# Side-chain changes in a minibinder against a GNAT family acetyltransferase

A tryptophan on a β-strand marks the binding site on this target, an acetyltransferase of the GNAT family. Around it lie a helix-borne phenylalanine, loop glycines and several arginines.

Target sequence: MSRPNARIAVCRLRWDDPDAVALRAGLTAELRQRYADRAGDPIHLPPDEAIAAPGVAWTGVAYTAGTPVGHCALRWHGVDLELKRMYVVPDHRGRGVGARLLDAAREAAGRFGAPRIVLQTGDRQPDAVRLYERAGYRPVPVFPPYQALPYSRCLALVVRPPLALSRKATVPA

Starting minibinder, 67 residues: SDNGGMDELTSEELASAEANFKELTKERAAAGASKAEMKYAKRMLRIARKALKKNEKKEKKEKKKEQ

Structure prediction before any mutation:
């Protein structure tokens, strides 16, 4: 298997940055192709506007040698953040890009003080599930609106804020 | 950092957080949420507003220096 041979940098970008938009278009094209080959097996592919409607807190794009190769974003989900639009271009899969994106998302959620990152994934993305589980994500009950989609899986990562000083205080706090 | 690290956020990120926690506080109040259920959202709203005000002050000072 190939060694990682280039530094991966994850940069915070605007949601509408051209590099972010292009990566999300690549994700959409891939998912449409994956499910279009199975006529009668529809996929819910909301447009970017619907994804952004609750408010996108953070967008991360991974670069290697100046080339944008991966994307993820965090949008608000109550007090938590929801990971959306996780994508690594095919030619850069298996090289740690996904792990670096998840590390950056965790650090960003910590800066926001969010207690958790939550996500939903379908049953046809086993490599993504393995990546999330290695990053410490654990199964949680399916949360709205995904209860309406069959075979949805929901995962969460507990994000601990750096400040835990008052944990030594008495319980009736 | 002491308050979840919001001092490291940009003004744009802080505005996003403020908008979210403002709406969340309104939603929970309308739903009759308990004081405990409201506490986190209200705390995070206060933190975001304070940090945003601090960033706006810094930006004003930097613009004055550029003049």
């Amino acid at each position: 298997m190939s060694r990682p041979n280039a530094r991966i940098a994850v940069c915070r970008l605007r949601w509408d940055d051209p590099d972010a938009v292009a990566l999300r278009a690549g994700l959409t094209a891939e998912l449409r192709q994956r499910y279009a080959d199975r006529a009668g097996d529809p996929i819910h592919l909301p447009p970017d506007e619907a994804i952004a409607a609750p408010g996108v807190a953070w967008t991360g794009v991974a670069y290697t040698a100046g080339t944008p190769v991966g994307h993820c974003a965090l949008r608000w989900h109550g007090v938590d953040l929801e990971l959306k639009r996780m994508y690594v271009v095919p030619d850069h899969r298996g090289r740690g890009v996904g792990a670096r994106l998840l590390d950056a998302a965790r650090e960003a959620a910590g800066r926001f003080g969010a207690p958790r990152i939550v996500l939903q994934t379908g049953d046809r993305q086993p490599d993504a599930v393995r990546l999330y589980e290695r990053a410490g994500y654990r199964p949680v009950p399916v949360f709205p609106p995904y209860q309406a989609l069959p075979y949805s899986r929901c995962l969460a990562l507990v994000v601990r804020p750096p400040l835990a000083l008052s944990r030594k205080a008495t319980v009736p706090a | 950092s002491d308050n979840g690290g919001m001092d490291e956020l940009t003004s744009e990120e802080l505005a996003s957080a403020e908008a979210n926690f403002k709406e969340l506080t309104k939603e929970r109040a309308a739903a009759g949420a308990s004081k405990a259920e409201m506490k986190y959202a209200k705390r995070m709203l206060r933190i975001a507003r304070k940090a945003l005000k601090k960033n706006e002050k810094k930006e004003k000072k930097e613009k004055k220096k550029e003049q």

The binder's N-terminal loop lies along target R111 and F112. Its first helix forms salt bridges with target R12 and R14 and covers the tryptophan, W76, while its second helix reaches target V79 and G113. All structures and effects described here are computed, and none is confirmed by experiment. Each mutant is made from, and compared with, the best sequence so far, called the working design.

## D2N and Y40H

The pair D2N and Y40H is predicted to be very harmful. In the starting binder, D2 grazes target L163, while Y40 in helix 2 rests on target V79 and hydrogen-bonds to the G113 backbone. The mutant has no reliable placement on the target. A shorter histidine may fill the tyrosine's space less well, but the two changes cannot be separated.

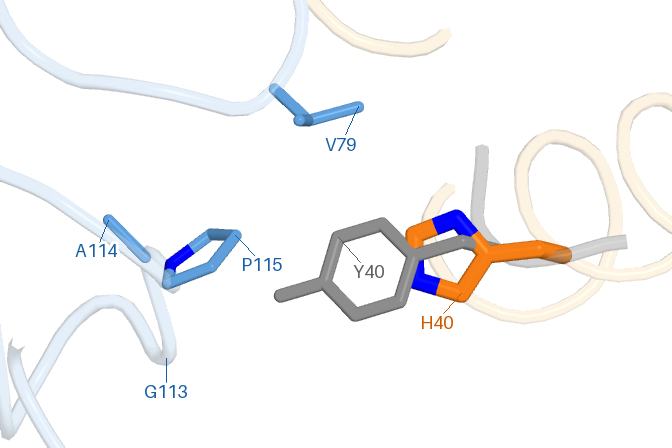
Y40H overlaid on the earlier pose, with the old side chain in gray, the new one in orange, and target V79, G113 and P115 in blue. These views use one predicted model apiece and draw its polar contacts as dashes; the description keeps to bonds found in a majority of the models.

## D2E and L9E

Combining D2E with L9E is expected to hurt badly. Binder L9, in the N-terminal loop, lies against target R111 and F112, whereas D2 is peripheral. No dependable binding mode remains. Although glutamate could in principle pair with arginine, its charge probably suits the face of F112 poorly.

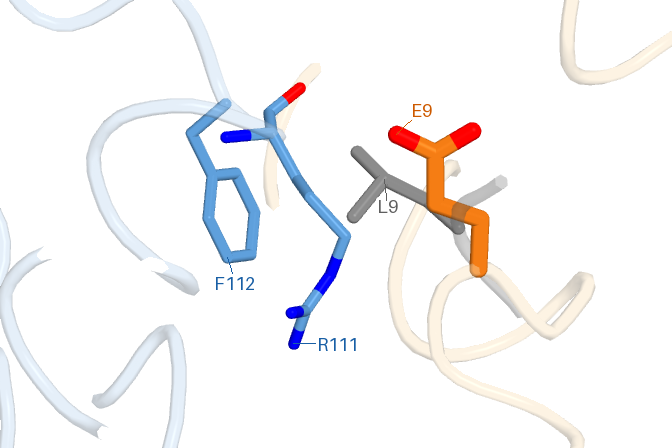
L9E overlaid on the earlier pose, beside target R111 and F112.

## E8H and R28N

E8H with R28N is predicted to destabilize the complex severely. Binder E8 lies along target R111, and R28 in helix 1 only brushes target V79. The mutant's position is uncertain. Removing an acidic side chain next to an arginine is a plausible cause, though R28N may contribute.

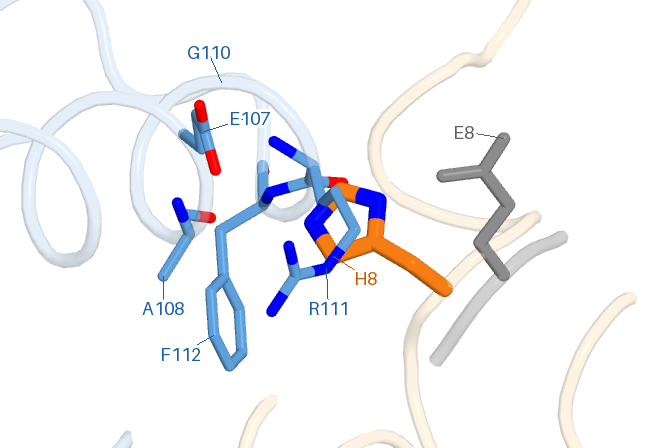
E8H overlaid on the earlier pose, near target E107, R111 and F112.

## D2G and N20H

The mutant carrying D2G and N20H is expected to be a stronger binder. In helix 1, H20 does what the asparagine did, leaning on target W76 and hydrogen-bonding to the G78 backbone. Binder G2 gives up the faint contact with target L163, and the pose shifts. An imidazole may suit the tryptophan better than an amide while keeping a polar group for G78, but the glycine could also matter. Both changes enter the working design.

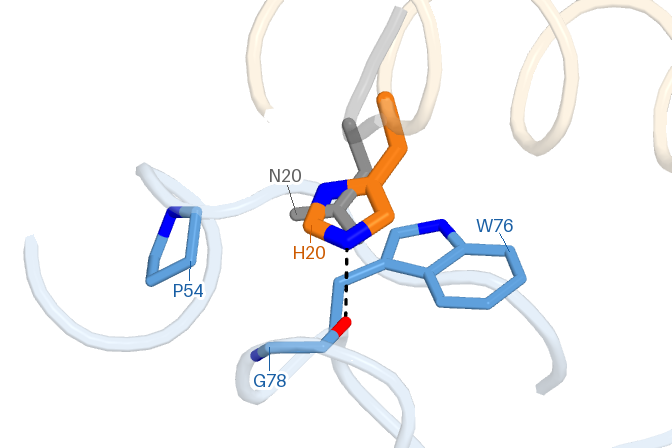
N20H with target P54, W76 and G78.

## E8V and E13L

Together, E8V and E13L are predicted to diminish binding sharply. Binder E13, in helix 1, forms a salt bridge with target R12 and also contacts F112, while E8 adjoins target R111. With both made hydrophobic, the binder cannot be placed with confidence. This arginine-rich edge of the site seems to favor acidic partners.

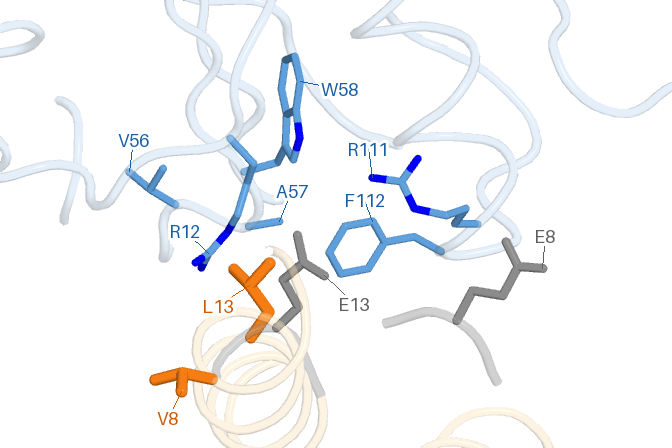
E13L and E8V overlaid on the earlier pose, with target R12, W58, R111 and F112.

## M6Q, L9F and E13L

The set M6Q, L9F and E13L is expected to hurt greatly. Binder M6 lies on target F112, but Q6 only skims R111. The larger F9 leaves target R111 and F112 for R12, and L13 keeps F112 while losing the R12 salt bridge. The binder shifts, also losing the E12 salt bridge to target R14 and the hydrogen bonds from S16 to target W76 and from Y40 to target G113. Changes around F112 thus appear to unsettle distant parts of the interface.

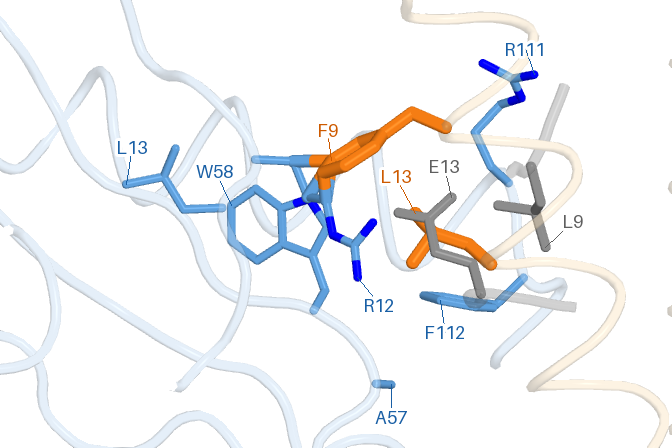
E13L and L9F with target R12, W58, R111 and F112.

## L9Y and E37R

L9Y paired with E37R is predicted to be highly harmful. Binder E37, in helix 2, has no lasting contact with the target, so suspicion falls on the loss of leucine from target R111 and F112. Tyrosine may be too bulky there, although the mutant yields no trustworthy pose to confirm it.

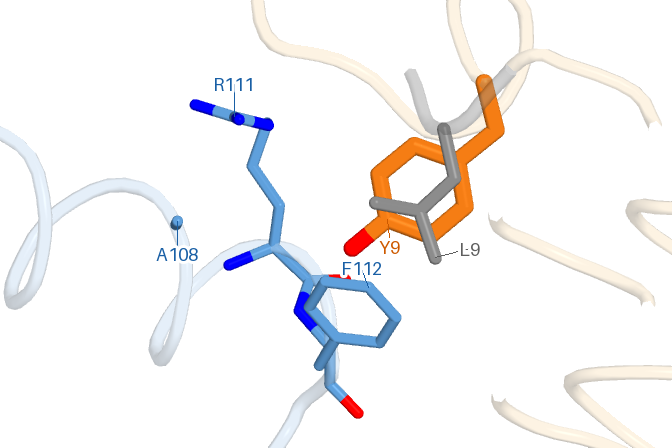
L9Y overlaid on the earlier pose, with target A108, R111 and F112.

## F21I and R28Y

With F21I and R28Y, the design is expected to be a much weaker binder. Both sit in helix 1, where F21 meets target W76 and R28 lightly touches target G78 and V79. The mutant finds no well-defined orientation. A β-branched isoleucine may fail to reproduce the aromatic contact, or the new tyrosine may crowd the target loop.

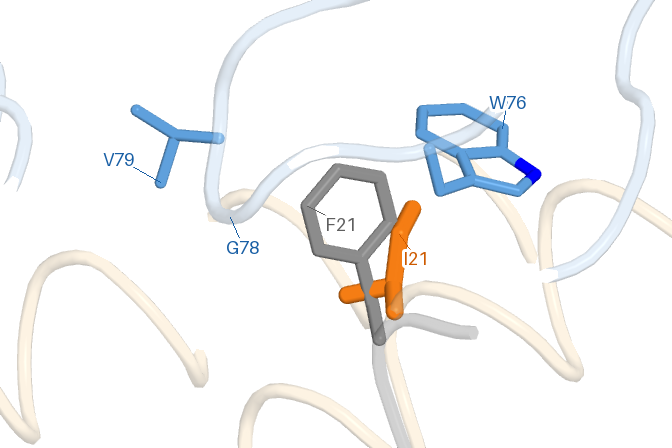
F21I overlaid on the earlier pose, with target W76, G78 and V79.

## L9I, T10V and F21Y

The changes L9I, T10V and F21Y are predicted to destabilize the complex greatly. In the working design, L9 contacts target R111 and F112, T10 grazes R12, and F21 contacts W76. Each replacement is close in size to the original, yet the binding mode becomes uncertain. The fit may be sensitive to as little as a moved methyl or an added hydroxyl.

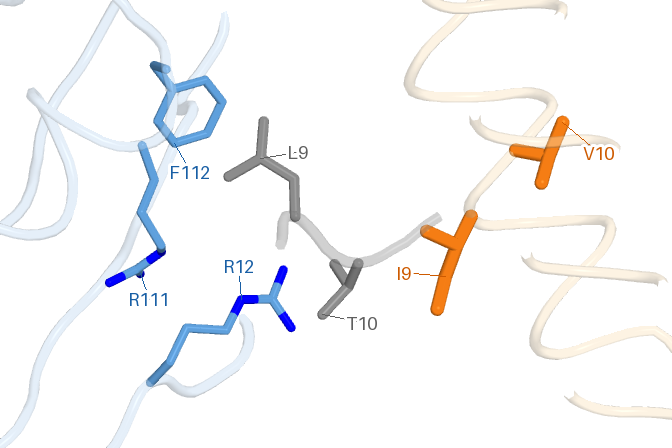
L9I and T10V overlaid on the earlier pose, with target R12, R111 and F112.

## H20W, R28M and E37M

H20W, R28M and E37M together are predicted to diminish binding steeply. Of these binder positions, only H20 is firmly engaged, with target W76 and the G78 backbone. No credible pose emerges for the mutant. Tryptophan is probably too large to keep both interactions, though the methionines are not tested separately.

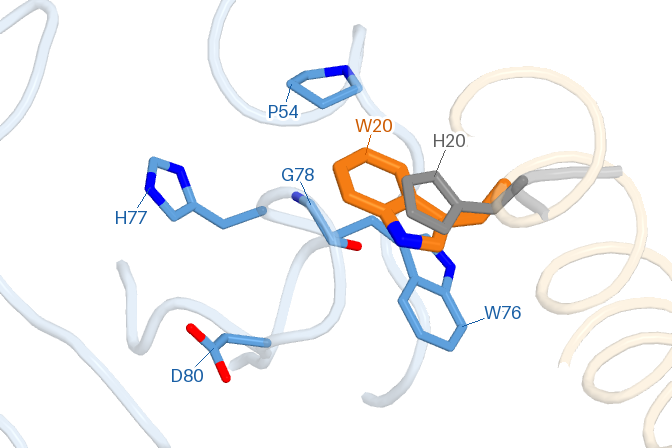
H20W overlaid on the earlier pose, with target P54, W76 and G78.

## G4F, S11A and A36K

The combination of G4F, S11A and A36K is predicted to boost binding. Where binder G4 hardly reaches target G113 and R160, F4 settles against both. Binder M6 also regains a main-chain hydrogen bond to target R111 seen in the starting design. Positions 11 and 36 make no persistent contact before or after, so a phenyl ring anchoring the loop is the likeliest explanation, though not an isolated one. All three changes are carried forward.

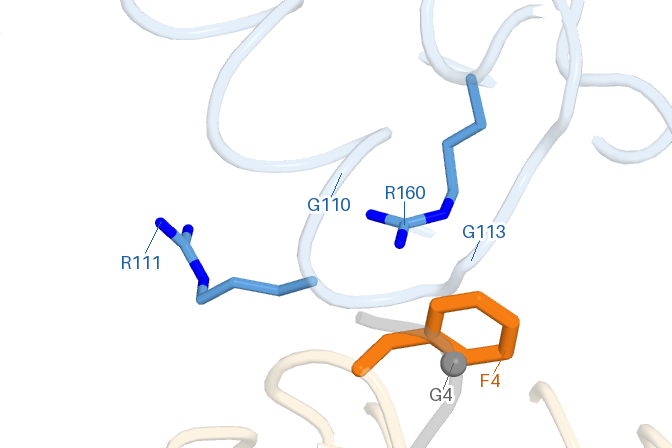
G4F with target G110, R111, G113 and R160.

## G5Q, M6Y and Y40H

G5Q, M6Y and Y40H are jointly expected to hurt. Binder G5 and M6 both form main-chain hydrogen bonds with target R111. In the mutant's shifted pose these are gone, as Q5 moves to target P162 and Y6 lies on F112 and bonds to its backbone. Binder H40 keeps target V79 and P115 but loses the bond to G113. Elsewhere, F4 leaves target R160 and F21 gains target V79. The new contacts apparently do not make up for the displaced loop.

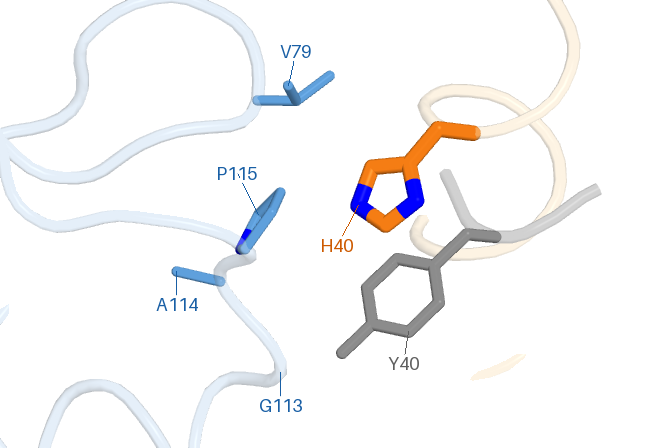
Y40H with target V79, G113, A114 and P115.

## L9H, E13S and Y40F

Introducing L9H, E13S and Y40F is predicted to be severely harmful. The binder loses the leucine against target R111 and F112, the carboxylate paired with R12, and the hydroxyl available to G113. Its placement is no longer reliable, and any of these losses could contribute.

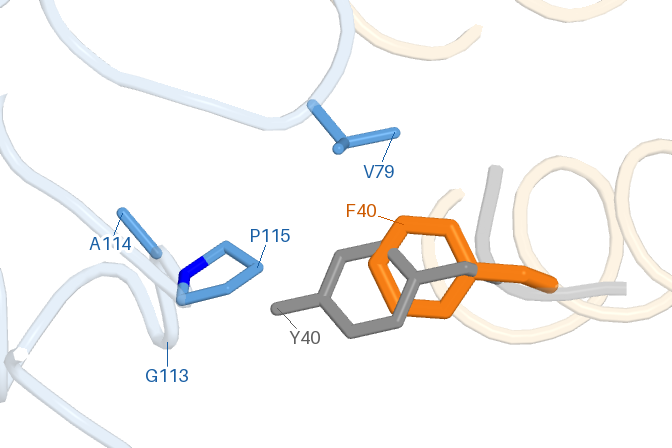
Y40F overlaid on the earlier pose, with target V79, G113 and P115.

## F4H and Y40W

The F4H and Y40W mutant is expected to be a far weaker binder. W40 still rests on target V79 and P115, though without the hydrogen bond to G113. Binder H4 no longer holds target G113 and R160, and the main-chain bond from M6 to target R111 disappears. That bond arrived alongside F4, which supports the idea that a hydrophobic ring here steadies the loop.

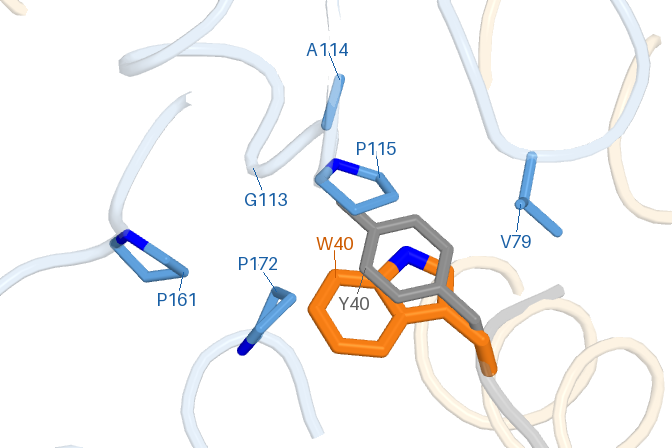
Y40W with the old binder overlaid on the new pose, near target V79, G113, P115 and P161.

## N3A and M44F

N3A with M44F is predicted to destabilize the complex markedly. Binder A3 loses a faint contact with target R111. In helix 2, M44 lies on target G113, whereas F44 turns to V79 and P115. Binder F21 gains V79, but M6 and A17 both leave target F112, and Y40 loses its bond to G113. The larger ring may draw the binder toward V79 at the expense of F112.

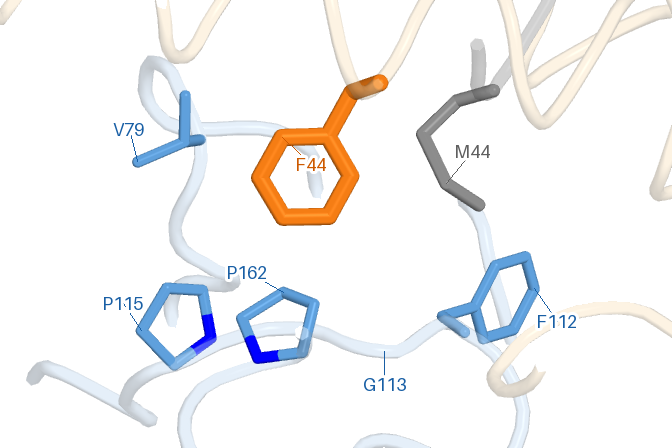
M44F with target V79, F112, G113 and P115.

## A41L and R43K

The pair A41L and R43K is predicted to be helpful. Both lie in binder helix 2, where L41 gains a slight touch on target V79 and position 43 has no regular contact in either form. Meanwhile, binder Y40 loses target P115 and its bond to G113, and M44 also leaves G113. The contacts do not explain the gain, but they suggest that the Y40 hydrogen bond is dispensable. Both changes are kept.

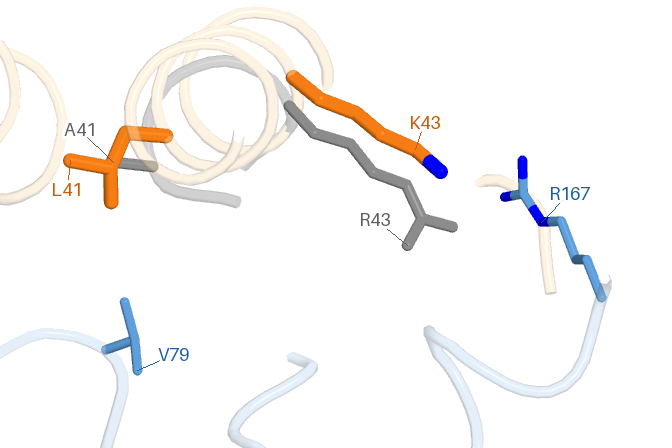
R43K and A41L with target V79 and R167.

## D2G, G4F, S11A, N20H, A36K, A41L and R43K together

The best design overall carries these seven changes. It is expected to be a much stronger binder than the starting sequence, and its interface is modelled with confidence.

Final sequence: SGNFGMDELTAEELASAEAHFKELTKERAAAGASKKEMKYLKKMLRIARKALKKNEKKEKKEKKKEQ

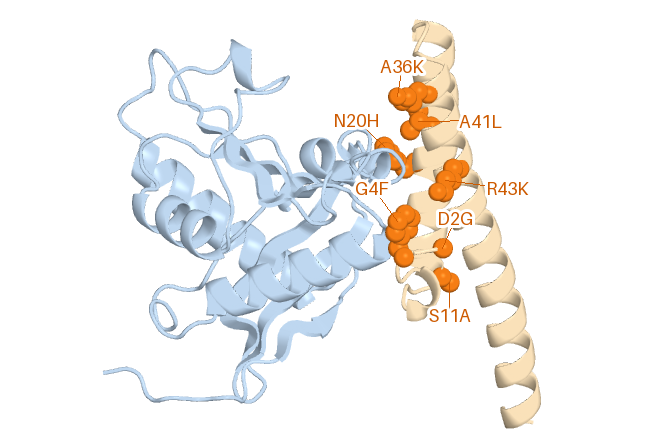
The whole final complex, with the target in pale blue, the binder in pale orange, and side chains that differ from the start as orange spheres.

## What the predictions favor

The predictions favor a binder that covers target W76 and F112 with closely fitted side chains. Binder A17 touches both, M6 and L9 lie on F112, and H20 and F21 lie on W76, with L24 against nearby G78. Hydrogen bonds from S16 to target W76 and from H20 to the G78 backbone complete this core. At its edge, the target's arginines are matched by glutamates: E13 with R12, E12 with R14 and E8 with R111.

In the binder's loop, the favored arrangement is a hydrophobic ring at position 4 against target G113 and R160, followed by G5 and M6 bonding through their backbones to R111. In helix 2, tyrosine at position 40 is preferred against target V79, even without its hydrogen bond.

Because every mutant combines changes, the cautions are inferences. The predictions argue against replacing L9, even with isoleucine, removing the charge at positions 8 or 13, and exchanging F4, F21 or Y40 for the alternatives tried. They also disfavor tryptophan at position 20, phenylalanine at position 44, and new peripheral contacts that cost the binder its coverage of target F112.